User: The target is Cysteine-rich DPF motif domain-containing protein 1, from Otophysi.

Target sequence: MDLSGGSALGLFTCELCEMSSPYSFYGQKPPNTRAIVLLEECYGMKDPFSPEREKFLVLGSKCCLCSKTVCVGMDCSLFYTKRFCLPCVRAHLHQFPEQVQNEVLRKKSVQKMSSS

Starting binder: PPSPRQIFFIALQEYLREKKGISSNKMAIVQFEFENGKPYLYIYDHNGNELEVLDLDELKEFLKFAKENYGMGREEVKEVFEEMPEDVEELFQ

A model of the two together, with the target as the first chain:
Amino acid sequence: MDLSGGSALGLFTCELCEMSSPYSFYGQKPPNTRAIVLLEECYGMKDPFSPEREKFLVLGSKCCLCSKTVCVGMDCSLFYTKRFCLPCVRAHLHQFPEQVQNEVLRKKSVQKMSSS
Amino acid sequence: PPSPRQIFFIALQEYLREKKGISSNKMAIVQFEFENGKPYLYIYDHNGNELEVLDLDELKEFLKFAKENYGMGREEVKEVFEEMPEDVEELFQ
Repeated sequence: MDLSGGSALGLFTCELCEMSSPYSFYGQKPPNTRAIVLLEECYGMKDPFSPEREKFLVLGSKCCLCSKTVCVGMDCSLFYTKRFCLPCVRAHLHQFPEQVQNEVLRKKSVQKMSSS
Repeated sequence: PPSPRQIFFIALQEYLREKKGISSNKMAIVQFEFENGKPYLYIYDHNGNELEVLDLDELKEFLKFAKENYGMGREEVKEVFEEMPEDVEELFQ
């Protein structure tokens, strides 16, 4: 059920793994904060388990190639200057630096979660 | 072309790798905080877990690195942070 305990803008759902979570903001900066910057324009929420500190979670964002909404889980996407879903990374693998290619090859497990 | 935010995170990732020997490819959130009147740059992953903290000396070193290697001077960093604390701004003078 709803565990946010506060206002949520909507429901974030990863189009790859189907993880769902309420989110409380979308953007590059959480609302009403100072001197914080997020790596990307993303769906996020205030951490419900750290009420004394303004701690935030980044849920996911859109893949820059296919526009699917994907979570930040290592089996669904990676960030290299922008967010890419793993299927798009694999489709364009040789356009990425060797370090990224090696990281993706270690992450072969995503196929077991969706294609079996 | 990459935005100042994108360049800032690239520079920070390379600084951590080159100067501190830390692989920080999971970073997602960067925040200035003040403790006892001193600025710190906190680096968190997507779940809000602390990955690294730069103290004043390391922050000065990072900003010099970012300027020299990525062209990120005062104006570019201010664009990345909408509200920059006054004490941190002095690092650019």

All structures and outcomes here are computed predictions, not laboratory measurements.

What does F81I, in the binder's third helix, do?

Advisor: It is predicted to destabilize the complex greatly. Binder F81 rests against target A35 and V37, whereas the isoleucine variant cannot be placed reliably on the target. The smaller, branched side chain may fail to fill the ring's space. The starting design remains the parent.

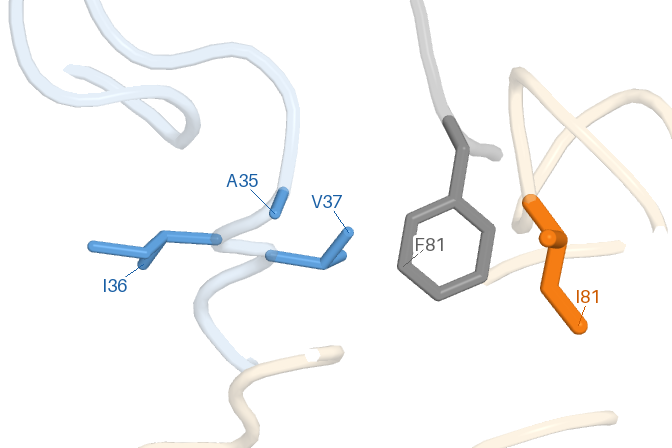
Binder F81I, with the old side chain in gray, the new in orange, and target A35, I36 and V37 in blue. Throughout, dashed lines are the polar contacts of just the one model drawn; the description keeps to bonds found in a majority of the models.

User: What about R17V, in the first helix?

Advisor: R17V is predicted to stabilize the complex, and this variant becomes the parent. Neither arginine nor valine keeps a steady contact with the target, so the contacts do not explain the gain.

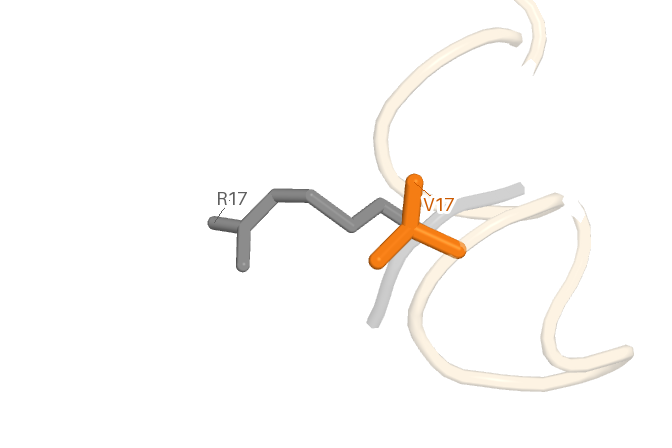
Binder R17V, with no target residue near enough to draw.

User: And R5Y/H46I, in the first helix and a loop?

Advisor: Strong destabilization is predicted, so the parent stays. Binder R5 hydrogen-bonds to target Q28 and touches V37. Binder H46 pairs backbones with target V58, lies against V58 and V72, and hydrogen-bonds to R83. The variant has no dependable docked arrangement. Isoleucine lacks histidine's polar ring, but either change could be responsible.

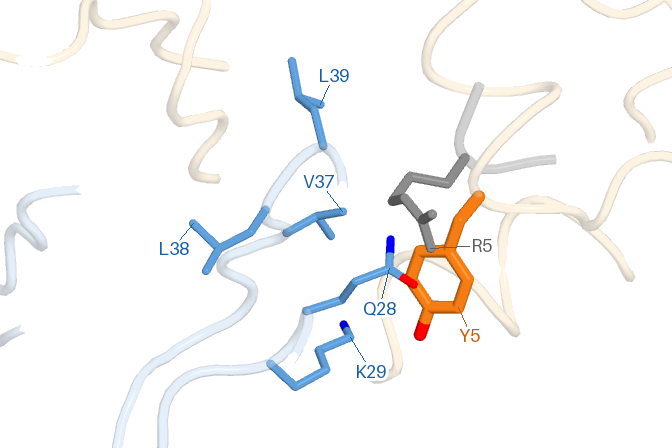
Binder R5Y near target Q28, V37 and L38.

User: How does R5K/I29Y fare?

Advisor: The pair is predicted to stabilize the complex and is carried forward. Binder K5 still touches target Q28 and V37, without arginine's hydrogen bond. On the binder's first strand, Y29 keeps target L38, trades I36 and V58 for F56, and hydrogen-bonds to the F56 backbone. Binder G48 also gains a backbone bond there. Tyrosine's ring and polar tip plausibly suit this strand edge, though neither change is tested alone.

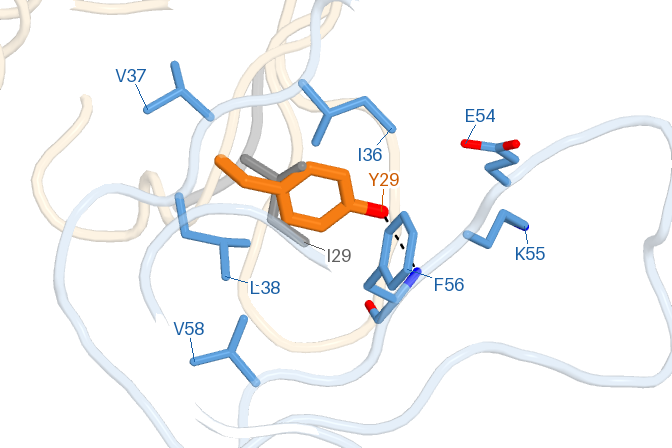
Binder I29Y among target I36, L38, F56 and V58.

User: What happens with A28S/Y44F, on the first and second strands?

Advisor: Predicted stability is about the same, and the parent is kept. Binder S28 retains alanine's backbone bond to target L39 but loses its contact with V58. Binder Y44 only grazes target R53 and F44 has no lasting contact, so the hydroxyl probably contributes little.

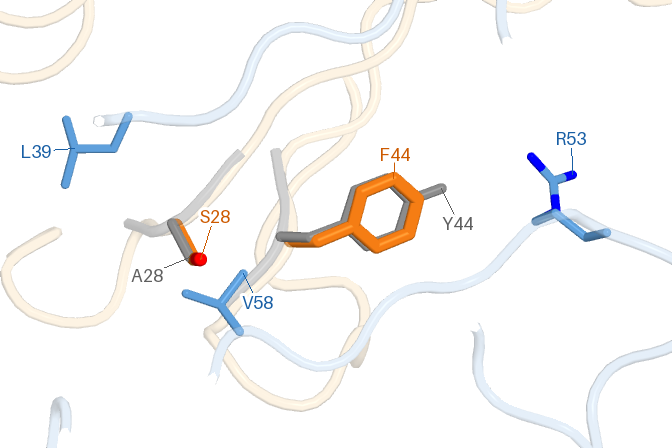
Binder A28S/Y44F with target L39, R53 and V58.

User: What about F9L/Q13I/P85G?

Advisor: Together they are predicted to stabilize the complex, giving a new parent. In the binder's first helix, L9 keeps target V37 and L39 but gives up L38. Binder Q13 had no steady partner, while I13 nestles against target L39, F79 and T81. Loop residue G85 loses proline's faint touch on target R34 and A35.

Binder E14 and S24 also gain hydrogen bonds to target Y80 and the F79 backbone, respectively, while some packing on target A35 and V37 disappears. Covering the largely nonpolar patch with isoleucine is a plausible benefit, but the credit belongs to the set.

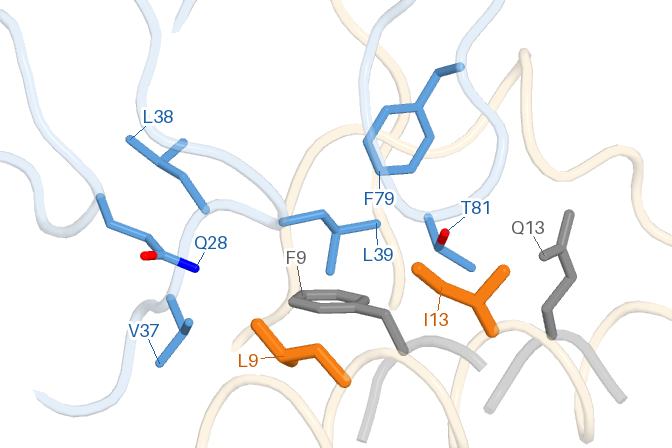
Binder F9L/Q13I with target V37, L39, F79 and T81.

User: What does A28I do?

Advisor: It is predicted to destabilize the complex severely and is dropped. Like alanine, binder I28 bonds to the target L39 backbone and touches V58. Nearby, however, binder Y29 and G48 lose their hydrogen bonds to target F56, and G48 loses another to target R53. Since serine is tolerated, the likely problem is bulk that displaces the neighbors.

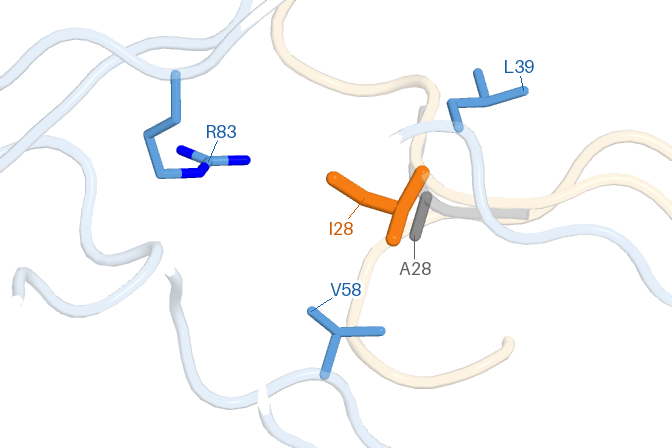
Binder A28I beside target L39, V58 and R83.

User: And V30A/F32Y/Y44I, all in strands?

Advisor: This variant is predicted to destabilize the complex, so the parent stands. Binder positions 30 and 32 keep their backbone bonds to target V37 and A35. Binder I44 loses tyrosine's marginal contact with target R53, and binder E14 stops leaning on target Y80. Smaller side chains at 30 and 44 might support the binder's sheet less well.

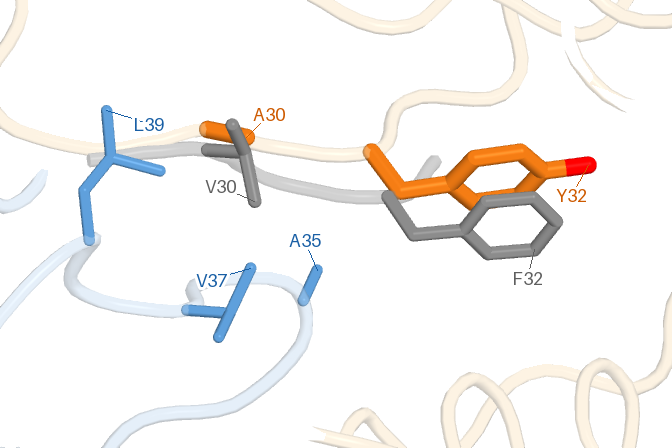
Binder V30A/F32Y with target A35, V37 and L39.

User: How about E14P/F32I?

Advisor: The prediction is a large destabilization, and neither change is kept. Binder E14 lies against target Y80 and hydrogen-bonds to it, whereas proline hardly reaches it. Binder I32 keeps the backbone bond to target A35 and adds packing there, as binder E86 loses its own. Proline also lacks the amide hydrogen a helix relies on, making it the likelier cause.

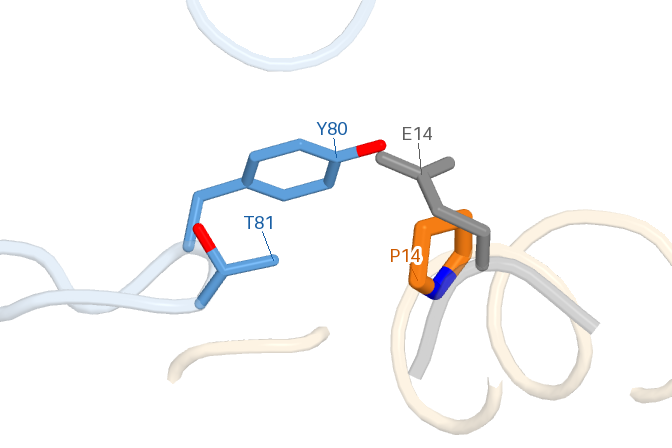
Binder E14P next to target Y80 and T81.

User: What comes of N25E/M84R, in a loop and the third helix?

Advisor: They are predicted to destabilize the complex sharply and are discarded. Binder N25 sits against target L78 and makes hydrogen bonds to the F79 backbone. Glutamate gains a salt bridge to target K107 and still bonds to F79, but loses the backbone pairing and the L78 contact. Binder M84 covers target A35 and V37; arginine gives up V37 and bonds to the target R34 backbone. The new polar contacts apparently cannot replace the close fit.

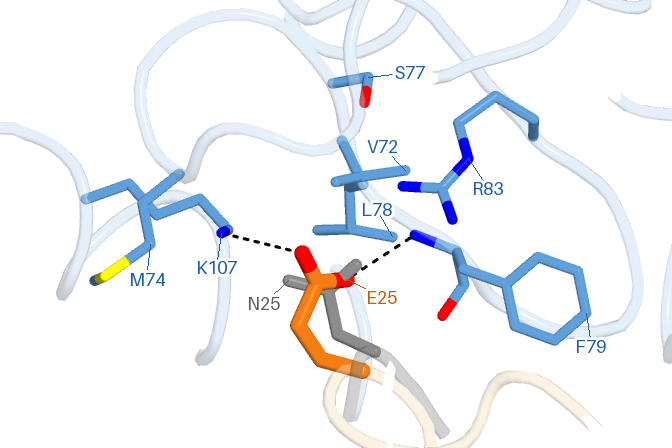
Binder N25E with target L78, F79 and K107.

User: What about I13V?

Advisor: It leaves predicted stability essentially unchanged, and the parent keeps isoleucine. Valine, one carbon smaller, still meets target F79 and T81 but no longer reaches L39, and binder E14 loses its packing on target Y80. Either branched, nonpolar side chain seems adequate.

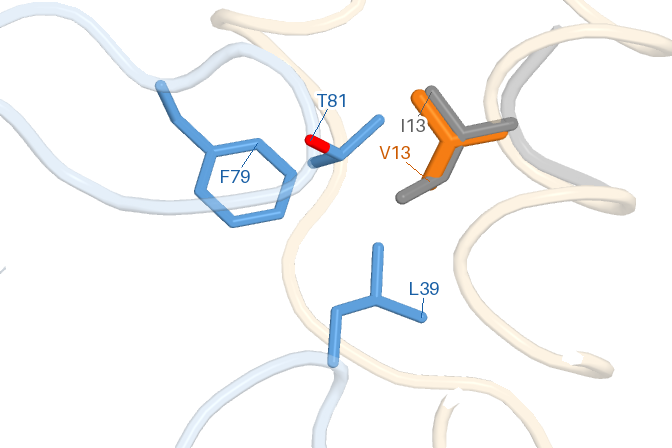
Binder I13V with target L39, F79 and T81.

User: And N47E, in a loop?

Advisor: No real change in stability is predicted, so the parent stays. Both residues only skim target K55, F56 and L57, and glutamate forms no salt bridge with the lysine. Binder E14 again loses its packing on target Y80, at no evident cost.

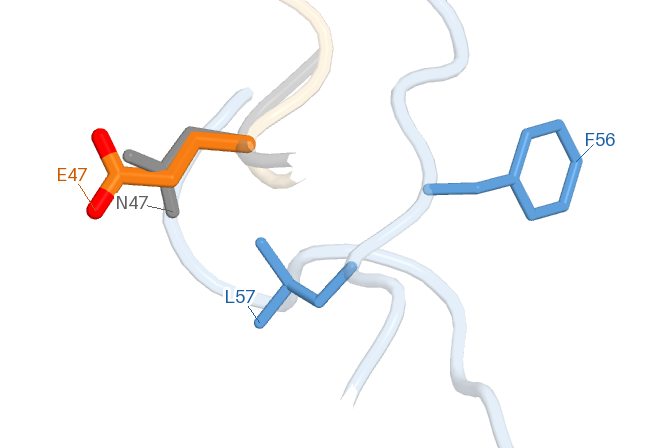
Binder N47E near target F56 and L57.

User: What does nearby N49Y do?

Advisor: The complex is predicted to be about as stable as before, and the change is not adopted. Tyrosine, like asparagine, merely brushes target K55, so its ring appears to find no surface to cover.

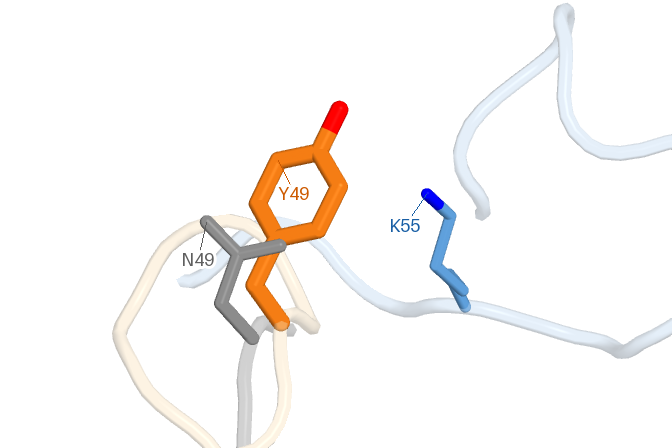
Binder N49Y near target K55.

User: How does K5Y/Y29A/Q31W turn out?

Advisor: It is predicted to destabilize the complex greatly, leaving the parent in place. Binder Y5 settles on target V37, which lysine only grazes in this parent, and binder W31 adds target A35 to glutamine's I36 contact. Binder A29 still touches target L38 and F56, but loses the F56 hydrogen bond and the I36 contact that tyrosine makes in this parent. Binder G48 also loses its bond to target R53. Removing the ring at 29 may loosen this region, though its effect is not isolated.

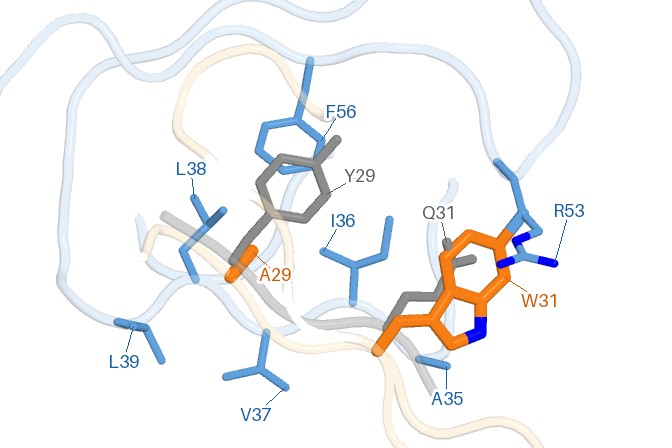
Binder Y29A/Q31W with target A35, I36, L38 and F56.

User: What about F32Y alone?

Advisor: Predicted stability holds level, and the parent keeps phenylalanine. Both residues bond to target A35 through the backbone, which needs no hydroxyl. This suggests that the loss with V30A/F32Y/Y44I involves one or both of the other changes.

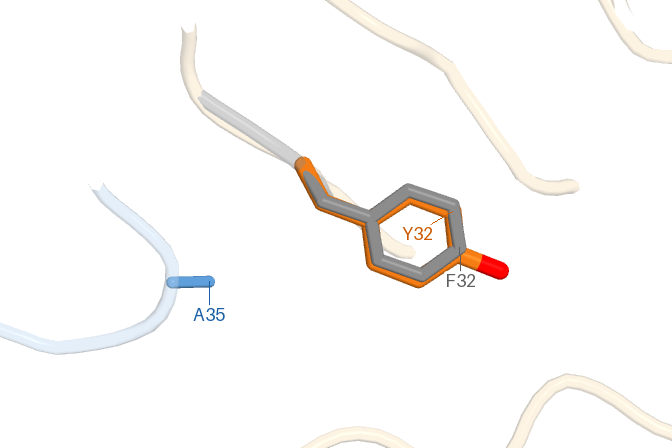
Binder F32Y beside target A35.

User: And A28I/N47S?

Advisor: A large destabilization of the complex is predicted, so the pair is dropped. Binder I28 retains alanine's contacts with target L39 and V58, while binder S47 loses asparagine's light touch on the target. Binder Y29 again loses its hydrogen bond to target F56, and binder H46 no longer presses against target V58. This fits the crowding inferred for A28I alone.

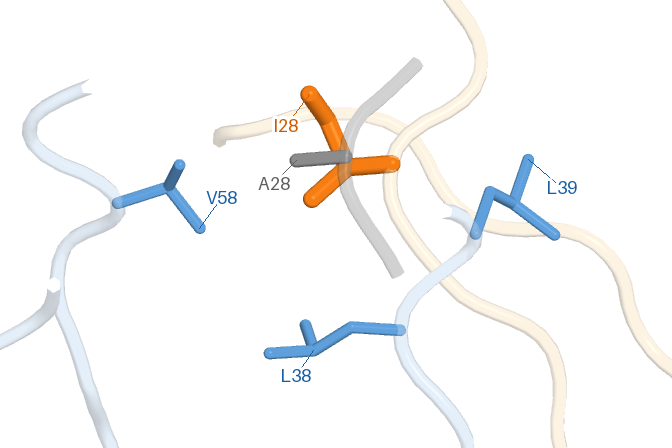
Binder A28I with target L38, L39 and V58.

User: What does N47S do by itself?

Advisor: It is predicted neither to stabilize nor to destabilize the complex appreciably, and the parent stays. Serine skims target K55, F56 and L57 just as asparagine does. That points to A28I as the damaging half of the previous pair.

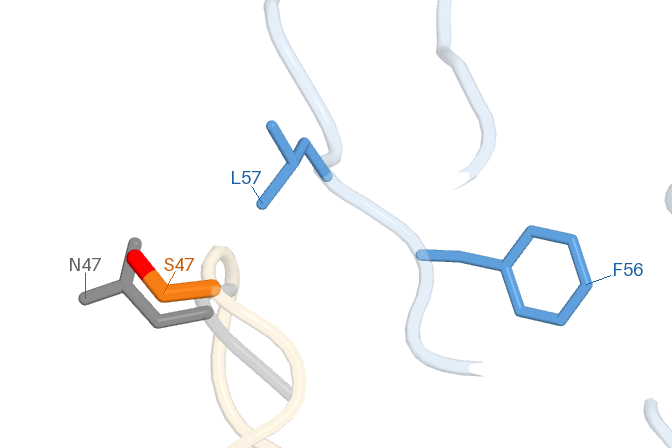
Binder N47S near target F56 and L57.

User: What about K5Y/S24I/Y29E?

Advisor: These changes are predicted to destabilize the complex heavily and are not kept. The binder shifts on the target, with Y5 bonding to the target L39 backbone where lysine had grazed Q28 and V37. Binder I24 meets target Q99, abandoning serine's contacts with F79 and Y80. Binder E29 leaves target I36, L38 and F56 for V58 and a salt bridge with R83, but sits near the like charge of target E40. Charge at a nonpolar site and the loss of serine's hydroxyl may both contribute.

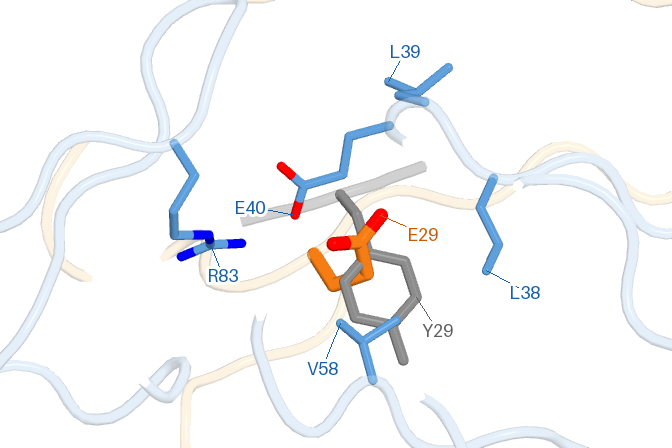
Binder Y29E, with the old binder laid onto the new pose, near target L38, E40, V58 and R83.

User: Which design comes out best overall?

Advisor: The one carrying R5K/F9L/Q13I/R17V/I29Y/P85G, which together are predicted to stabilize the complex greatly relative to the start.

Final binder: PPSPKQIFLIALIEYLVEKKGISSNKMAYVQFEFENGKPYLYIYDHNGNELEVLDLDELKEFLKFAKENYGMGREEVKEVFEEMGEDVEELFQ

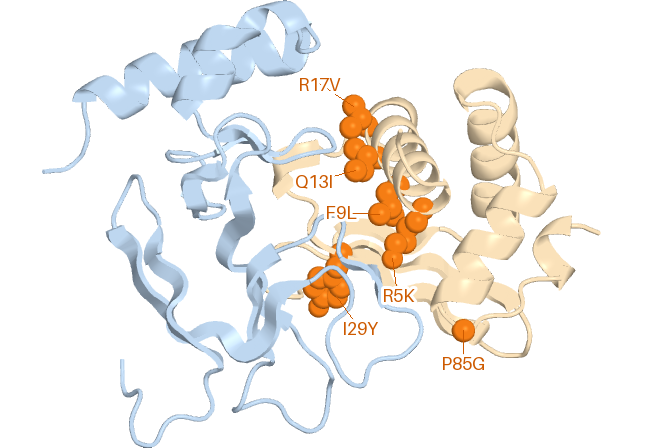
The whole final complex, with the target in pale blue, the binder in pale orange and side chains that differ from the start as orange spheres.

User: What does this target want from a binder?

Advisor: The predictions favor backbone pairing flanked by nonpolar packing. Binder A28, V30 and F32 pair with target L39, V37 and A35. Position 28 should stay small, while 32 accepts phenylalanine or tyrosine. Tyrosine at binder position 29 covers target I36, L38 and F56 and adds a hydrogen bond, with binder H46 and G48 securing the target backbone at V58 and F56.

On the binder's first helix, the favored design has leucine at 9 and isoleucine or valine at 13, facing target V37, L39, F79 and T81. Polar binder residues E14, S24 and N25 supply hydrogen bonds to target F79 and Y80, and nonpolar binder M84 covers target A35 and V37. Valine is favored at binder position 17 for no visible interface reason, while the changes at 47 and 49 alone matter little.

The predictions argue most directly against isoleucine at binder positions 28 and 81. With less certainty, because the changes come in groups, they also disfavor proline in the first helix, alanine or glutamate at 29, charges at 25 and 84, and isoleucine in place of binder S24 or H46.